Client: My target is the cupin domain of a WbuC-type metalloprotein from Bacteroidales. The site spans several of its strands and the surrounding loops.

Target sequence: MIIDNIFIEALLEQATKSERRRANYDLRTSDNDLSQRMLNVLLPSTQIPIHRHKETTETVIVLSGRLIEVFYDENGKEYVRYDLCPADGRFGIQVPQGTWHTIIVSEPCIIFESKDGAYHPLNSDDVQVSVK

Starting minibinder, 76 residues: STQEILDEMEKFWEEQVKKNPDIKLDDLYDLVARKFKKKYGDTPEISILVLILFSVRLSERHPEEPKARGGIFNLI

Backbone model:
């Protein structure tokens, strides 16, 4: 398969129609693939709670649009944010293992995300309910 | 309260699964989200609770169900 603008436009349409306001495409080769890889289309209306990945470091590369990664302490207090915009020469970020984070999207955004371990669902300790 | 709304969402989830045992994860998400946005308002708070239901609570209480319905539920 080729990841081109036609492929991405189909994901964008899917995101626009969904109640989640997001579309992803799982690039893993099986449910047991230890190398998480996916494409995501995010919209300004997309909601993502403040959360952490206890066991994996995440890499995010922005293919199109703009994305703000926001880092928080365990009490929900922001301590740094990074504005990712490939048009401005800021292409991606490493989110270290265990970092509390979320994202803010102001326009349609396409990312590639990768994590250095198998997918596991989060538990209640790994999500904060606050809206940012 | 947040916990009461999550309990309500989970009960509705159970009713939908019973009604349609083959329902896919994305369709189930949309049913829960639409129901509770109508009941409590189309707000970020309600959207976050639905996400927590699917990303955390169902996996903890019904660990085989997300996989059986054709997917993973990932937060970025």

Consultant: All structures and binding outcomes here are computational estimates, and none is measured. The binder's second helix meets target Glu19 and Arg20, its third lies along target loops, and its tail reaches toward the strands. Each step is compared with the reference, the best design so far.

Client: I need a binder at least as good as the reference. Does P66A clear that bar?

Consultant: Yes, it is predicted to surpass it, and becomes the reference. Neither proline nor alanine at this fourth-helix position touches the target steadily. Binder Leu51 and Leu75 gain contacts with target Arg20 while others disappear, so the cause is unclear, though alanine may suit the helix better.

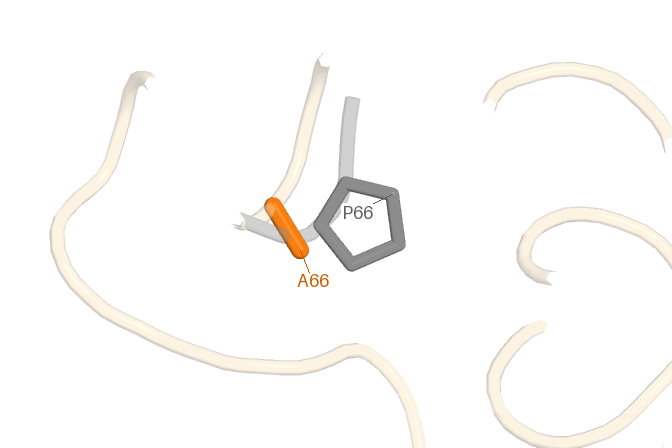
P66A, with no target residue near enough to draw; close-ups show the old side chain gray, the new one orange and target residues blue. Dashes in these pictures mark polar contacts in a single prediction; the text goes by what most predictions agree on, which may be fewer bonds.

Client: After V56N, does the binder attach better?

Consultant: No, it is predicted to attach far less well. Binder Val56, in the third helix, rests against target Asn123 and Ser124. With asparagine, no reliable bound arrangement emerges, suggesting that this spot needs a nonpolar side chain.

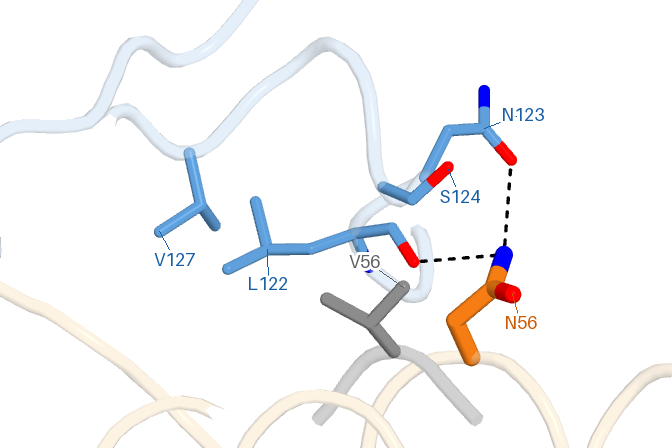
V56N beside target Leu122, Asn123, Ser124 and Val127.

Client: What is the expected outcome of K35E, P44A and A68K?

Consultant: Greatly diminished binding is predicted. Binder position 44, in the third helix, loses target Gln47, while positions 35 and 68 have no stable contact before or after. The binder shifts, and its Asp30 loses a hydrogen bond to the backbone of target Glu19. No single replacement can be blamed.

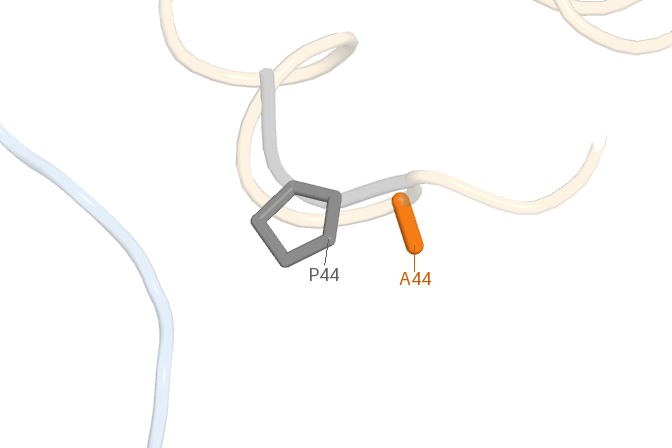
P44A, with the old binder laid onto the new pose and no target residue near enough to draw.

Client: Do L51A, A68K and G70P together reach the reference's standard?

Consultant: Yes, they are predicted to exceed it, and all carry forward. The binder shifts, with third-helix position 51 moving from target Arg20 to Pro49. Two previously unengaged binder positions join in: Lys68 meets target Asp31, and Pro70 in the tail lies against target Asp26, Arg28 and Met38. Proline may steady the tail, but the credit cannot be divided.

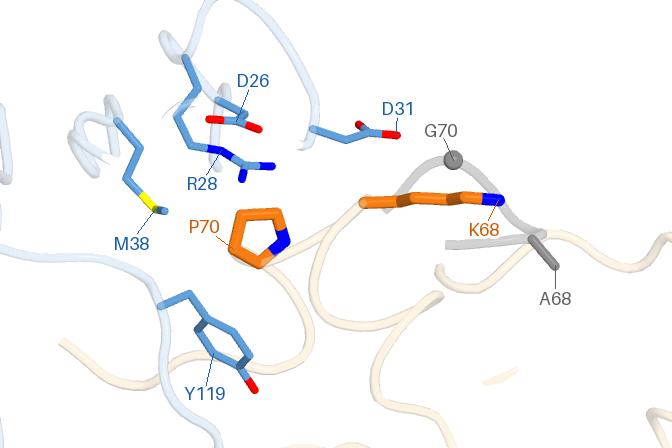
G70P and A68K near target Asp26, Arg28, Asp31 and Met38, with the old binder laid onto the new pose.

Client: Is attachment better with R34Q, V56K and N74M?

Consultant: No, it is predicted to be far worse, with no dependable placement of the binder. In the reference, binder Arg34 touches target Glu19, binder Val56 fits against the target's Leu122 loop, and binder Asn74 hydrogen-bonds to target Arg22 and Glu113. Losing valine again is suspect, though any of these replacements could contribute.

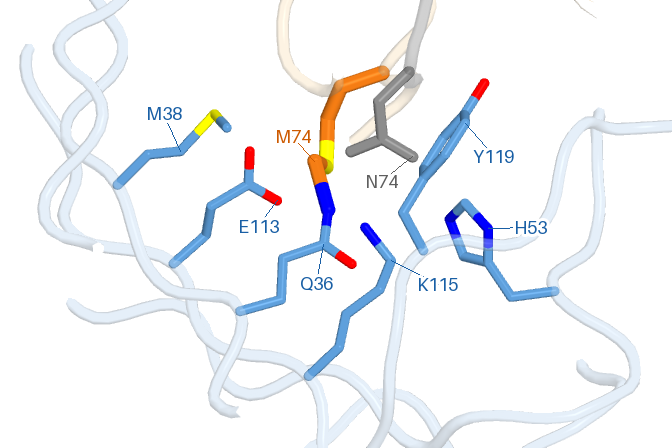
N74M among target Gln36, Met38, Glu113 and Tyr119.

Client: What should I expect from L49N?

Consultant: The prediction is diminished binding. Binder Leu49, in the third helix, only grazes target Val129, and asparagine makes no lasting contact. That small loss explains little; asparagine's poorer fit in helices may matter more.

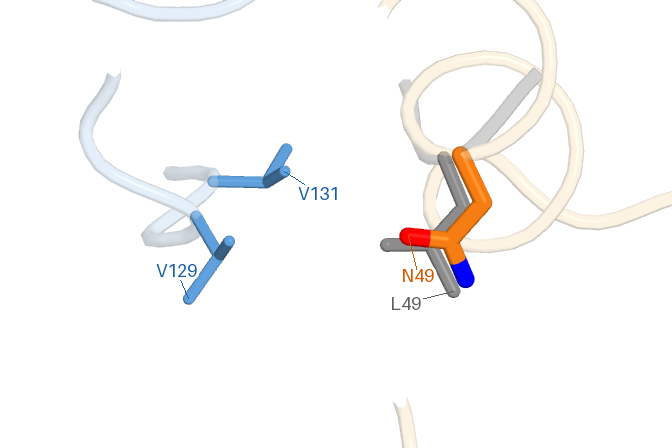
L49N near target Val129 and Val131.

Client: Does I72M clear the bar?

Consultant: Yes, it is predicted to match the reference, which stays in place. Binder Ile72, in the tail, leans on target Arg20, whereas methionine just brushes Arg20 and Asn24. Binder Pro70 and Asn74 also lose contacts, at no evident cost.

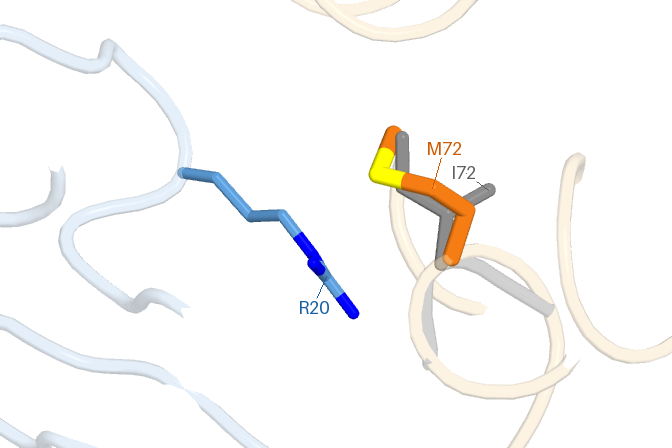
I72M beside target Arg20.

Client: Does the binder hold on better after Y29E, L75A and I76V?

Consultant: No, its predicted hold is far weaker. Binder Leu75 sits against target Pro49, His51 and Leu122, and alanine gives these up. Binder Val76 keeps the backbone hydrogen bonds to target His51 and His101, but trades isoleucine's contacts with Arg22, Asn40, Leu42 and Ile111 for Ile103. Binder Glu29 adds a salt bridge to target Arg20. Plausibly the smaller tail underfills its pocket, though that effect is not isolated.

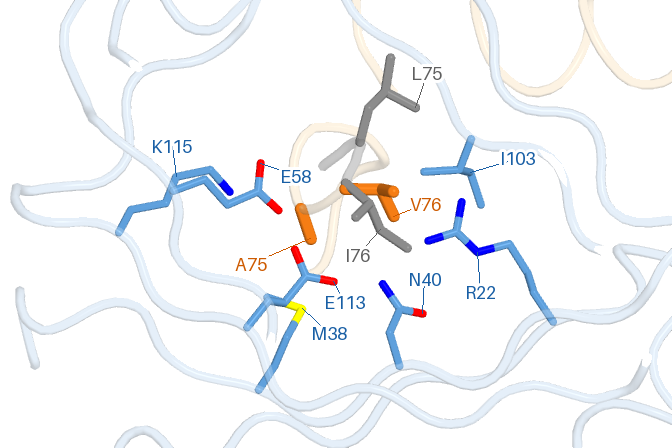
I76V and L75A among target Arg22, Asn40, Ile103, Glu113 and Lys115.

Client: What is the likely result of P44A, E65L and I72M?

Consultant: Binding is predicted to improve, making this the reference. Binder Ala44 and Met72 keep their predecessors' contacts with target Gln47 and Arg20, respectively, and binder position 65, in the fourth helix, stays off the target. Elsewhere contacts are only lost, so they don't explain the gain.

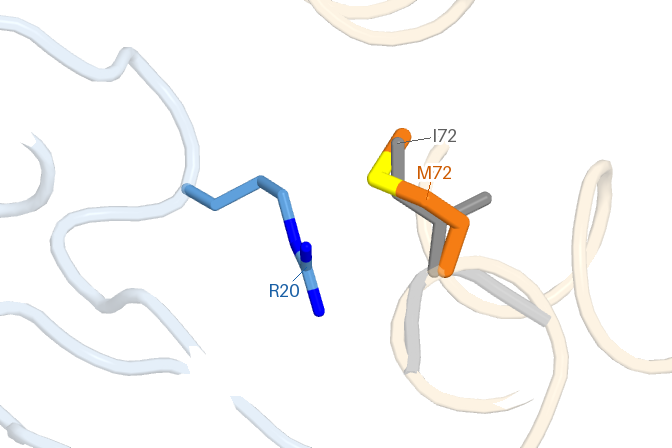
I72M next to target Arg20.

Client: Is I76L at least as good as the reference?

Consultant: Yes, it is predicted to be level, so isoleucine stays. At the binder's tip, leucine retains target Leu42, Ile48 and Ile111 and the backbone bonds to both histidines, exchanging Asn40 for Ile103 and Glu113. The pocket apparently accepts either shape of this large nonpolar side chain.

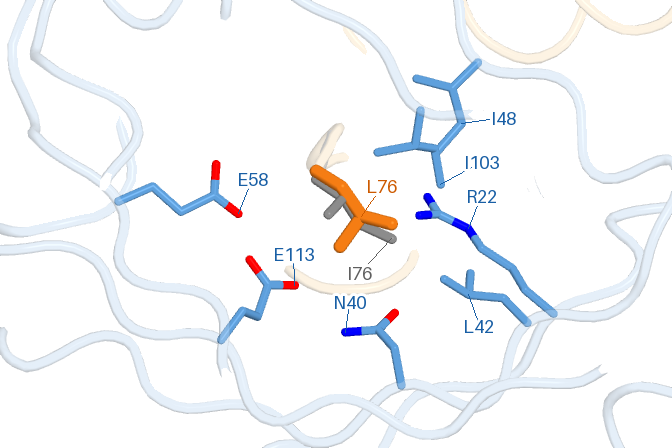
I76L among target Asn40, Leu42, Ile48, Ile103 and Glu113.

Client: Do T2D, E45K and S55V make it attach better?

Consultant: Yes, modelled attachment improves, and all are kept. Binder Ser55, in the third helix, hardly reaches target Leu122, while valine settles against it, a sensible nonpolar pairing. Binder position 2 eases away from target Val129, and position 45 still skims target Val131. Binder Ile48 and Leu49 also gain target Val129, so valine may be only part of the explanation.

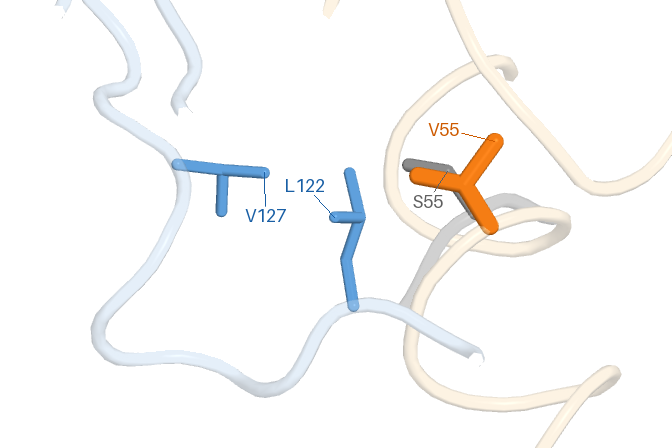
S55V beside target Leu122 and Val127.

Client: What is expected from I52S, S59M and K68E?

Consultant: Much weaker binding is expected. Binder Ile52, in the third helix, sits against target Pro49 and Val127, which serine scarcely reaches. Binder Met59 makes fuller contact with target Pro121, while binder Glu68 largely loses the like-charged target Asp31. Lost nonpolar packing and charge repulsion are both plausible causes.

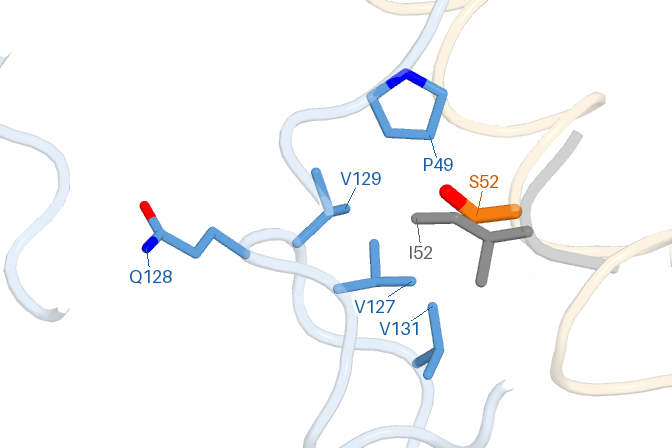
I52S near target Pro49, Val127, Val129 and Val131.

Client: Does A44P meet the bar?

Consultant: Yes, it is a predicted match, and alanine remains. Proline turns alanine's glancing contacts with target Gln47 and Val131 into fuller ones, but binder Ile48 loses target Gln47 and Ile48. These changes may cancel.

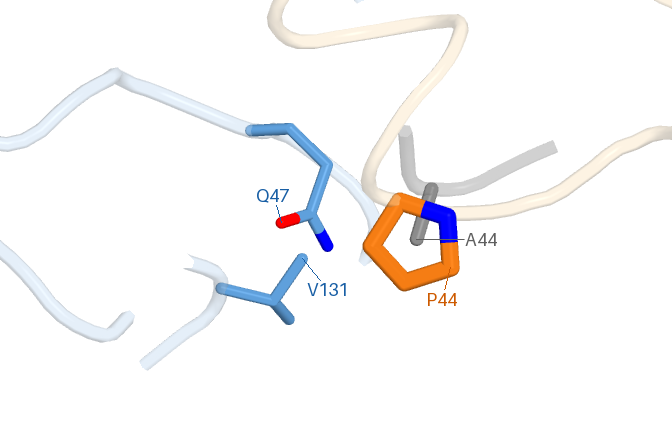
A44P beside target Gln47 and Val131.

Client: Is attachment stronger after D2Y, A51I and G71S?

Consultant: No, it is computed to be far weaker. Binder Tyr2 gains firmer contact with target Val129, and binder Ile51 adds target Gln47, but binder Ile48 loses both. In the tail, Gly71 makes backbone hydrogen bonds to target Arg20 and Asn24; serine keeps only the first and presses against Asn24 and Met38. The larger side chains may crowd a close fit.

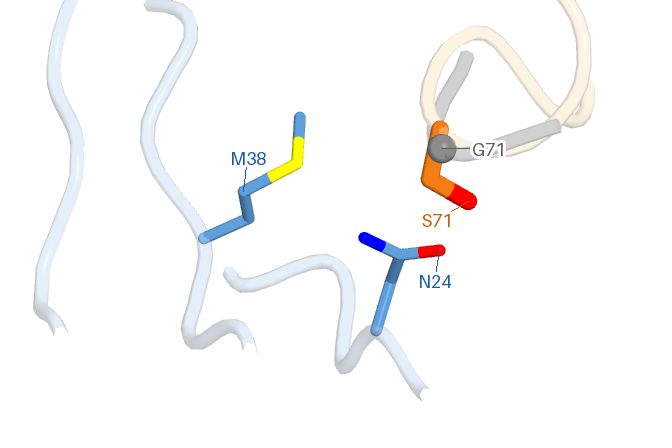
G71S beside target Asn24 and Met38.

Client: What is the outlook for D2L, Y29E and K45L?

Consultant: Binding is expected to diminish. The leucines make fuller contact with target Val129 and Val131, and binder Glu29 forms a salt bridge with target Arg20, where tyrosine simply rests. However, binder Gly71 loses its backbone bonds to target Arg20 and Asn24. The new charge pair may disturb the tail, though glutamate is never tested alone.

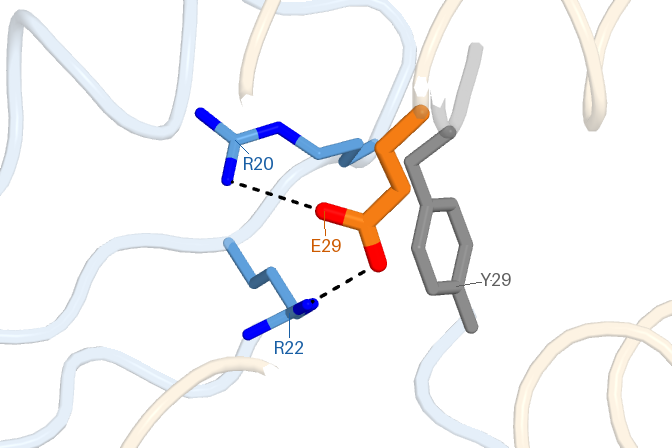
Y29E near target Arg20 and Arg22.

Client: Does the variant with R34N, P70M and N74Y measure up to the reference?

Consultant: No, it is predicted to fall far short. Binder Asn34 loses arginine's salt bridge to target Glu19. Binder Tyr74 loses asparagine's hydrogen bond to target Gln36, although it and binder Met70 both add contacts, including target Met38. Extra bulk may be a poor exchange for those polar pairings and proline's rigidity.

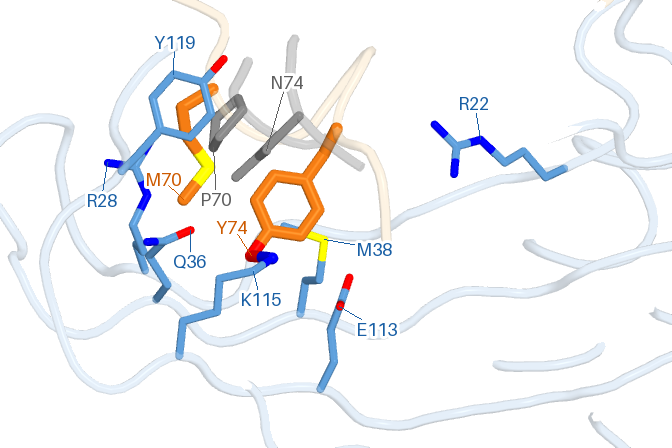
N74Y and P70M among target Arg22, Arg28, Gln36, Met38 and Tyr119.

Client: Does the binder attach better after K68A?

Consultant: No, predicted attachment is about as before, so lysine stays. Binder Lys68 lies against target Asp31, while alanine only brushes Asp26, Arg28 and Asp31. The lysine contact therefore seems dispensable.

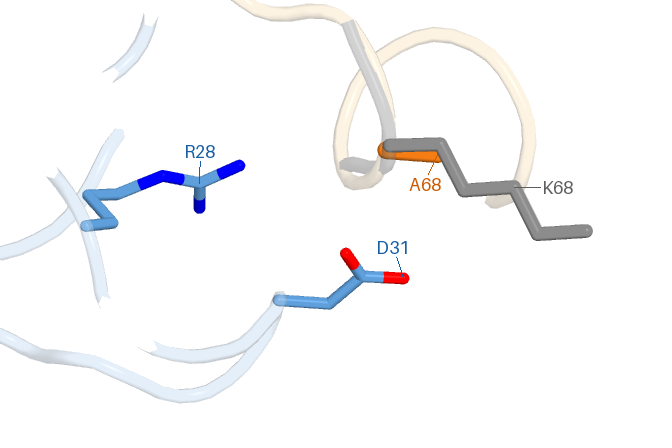
K68A near target Arg28 and Asp31.

Client: Which design is best overall?

Consultant: The one carrying T2D, P44A, E45K, L51A, S55V, E65L, P66A, A68K, G70P and I72M. Its predicted binding is far better than the starting design's, and its interface is modelled with confidence.

Final sequence: SDQEILDEMEKFWEEQVKKNPDIKLDDLYDLVARKFKKKYGDTAKISILVAILFVVRLSERHPELAKKRPGMFNLI

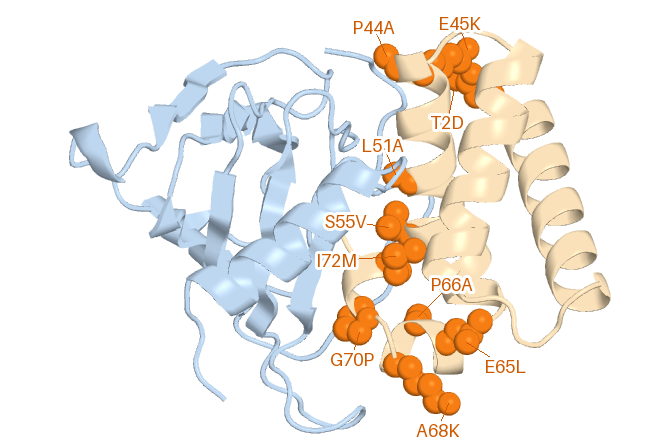
The final complex, target pale blue and binder pale orange, with side chains that differ from the start as orange spheres.

Client: What does this target want from a binder?

Consultant: The predictions favor a tail ending in large nonpolar side chains: leucine at 75, and isoleucine or leucine at 76, whose backbone bonds to target His51 and His101. Binder Pro70, Gly71 and Asn74 appear to position that tail through rigidity, small size and hydrogen bonding.

Along the binder's third helix, they favor nonpolar residues: small Ala51 and larger Ile52 against target Pro49, Val55 and Val56 against target Leu122, and Leu49 by target Val129. In the second helix, they favor positive Arg34 and Lys37 facing target Glu19, and Tyr29 on target Arg20. Binder positions 44, 68 and 72 tolerate some variation.

The clearest thing to avoid is asparagine at binder position 56 or 49. Evidence from combined replacements also argues against shrinking the tail's end, enlarging positions 70, 71 or 74, making position 52 polar, or giving up the charge at 34.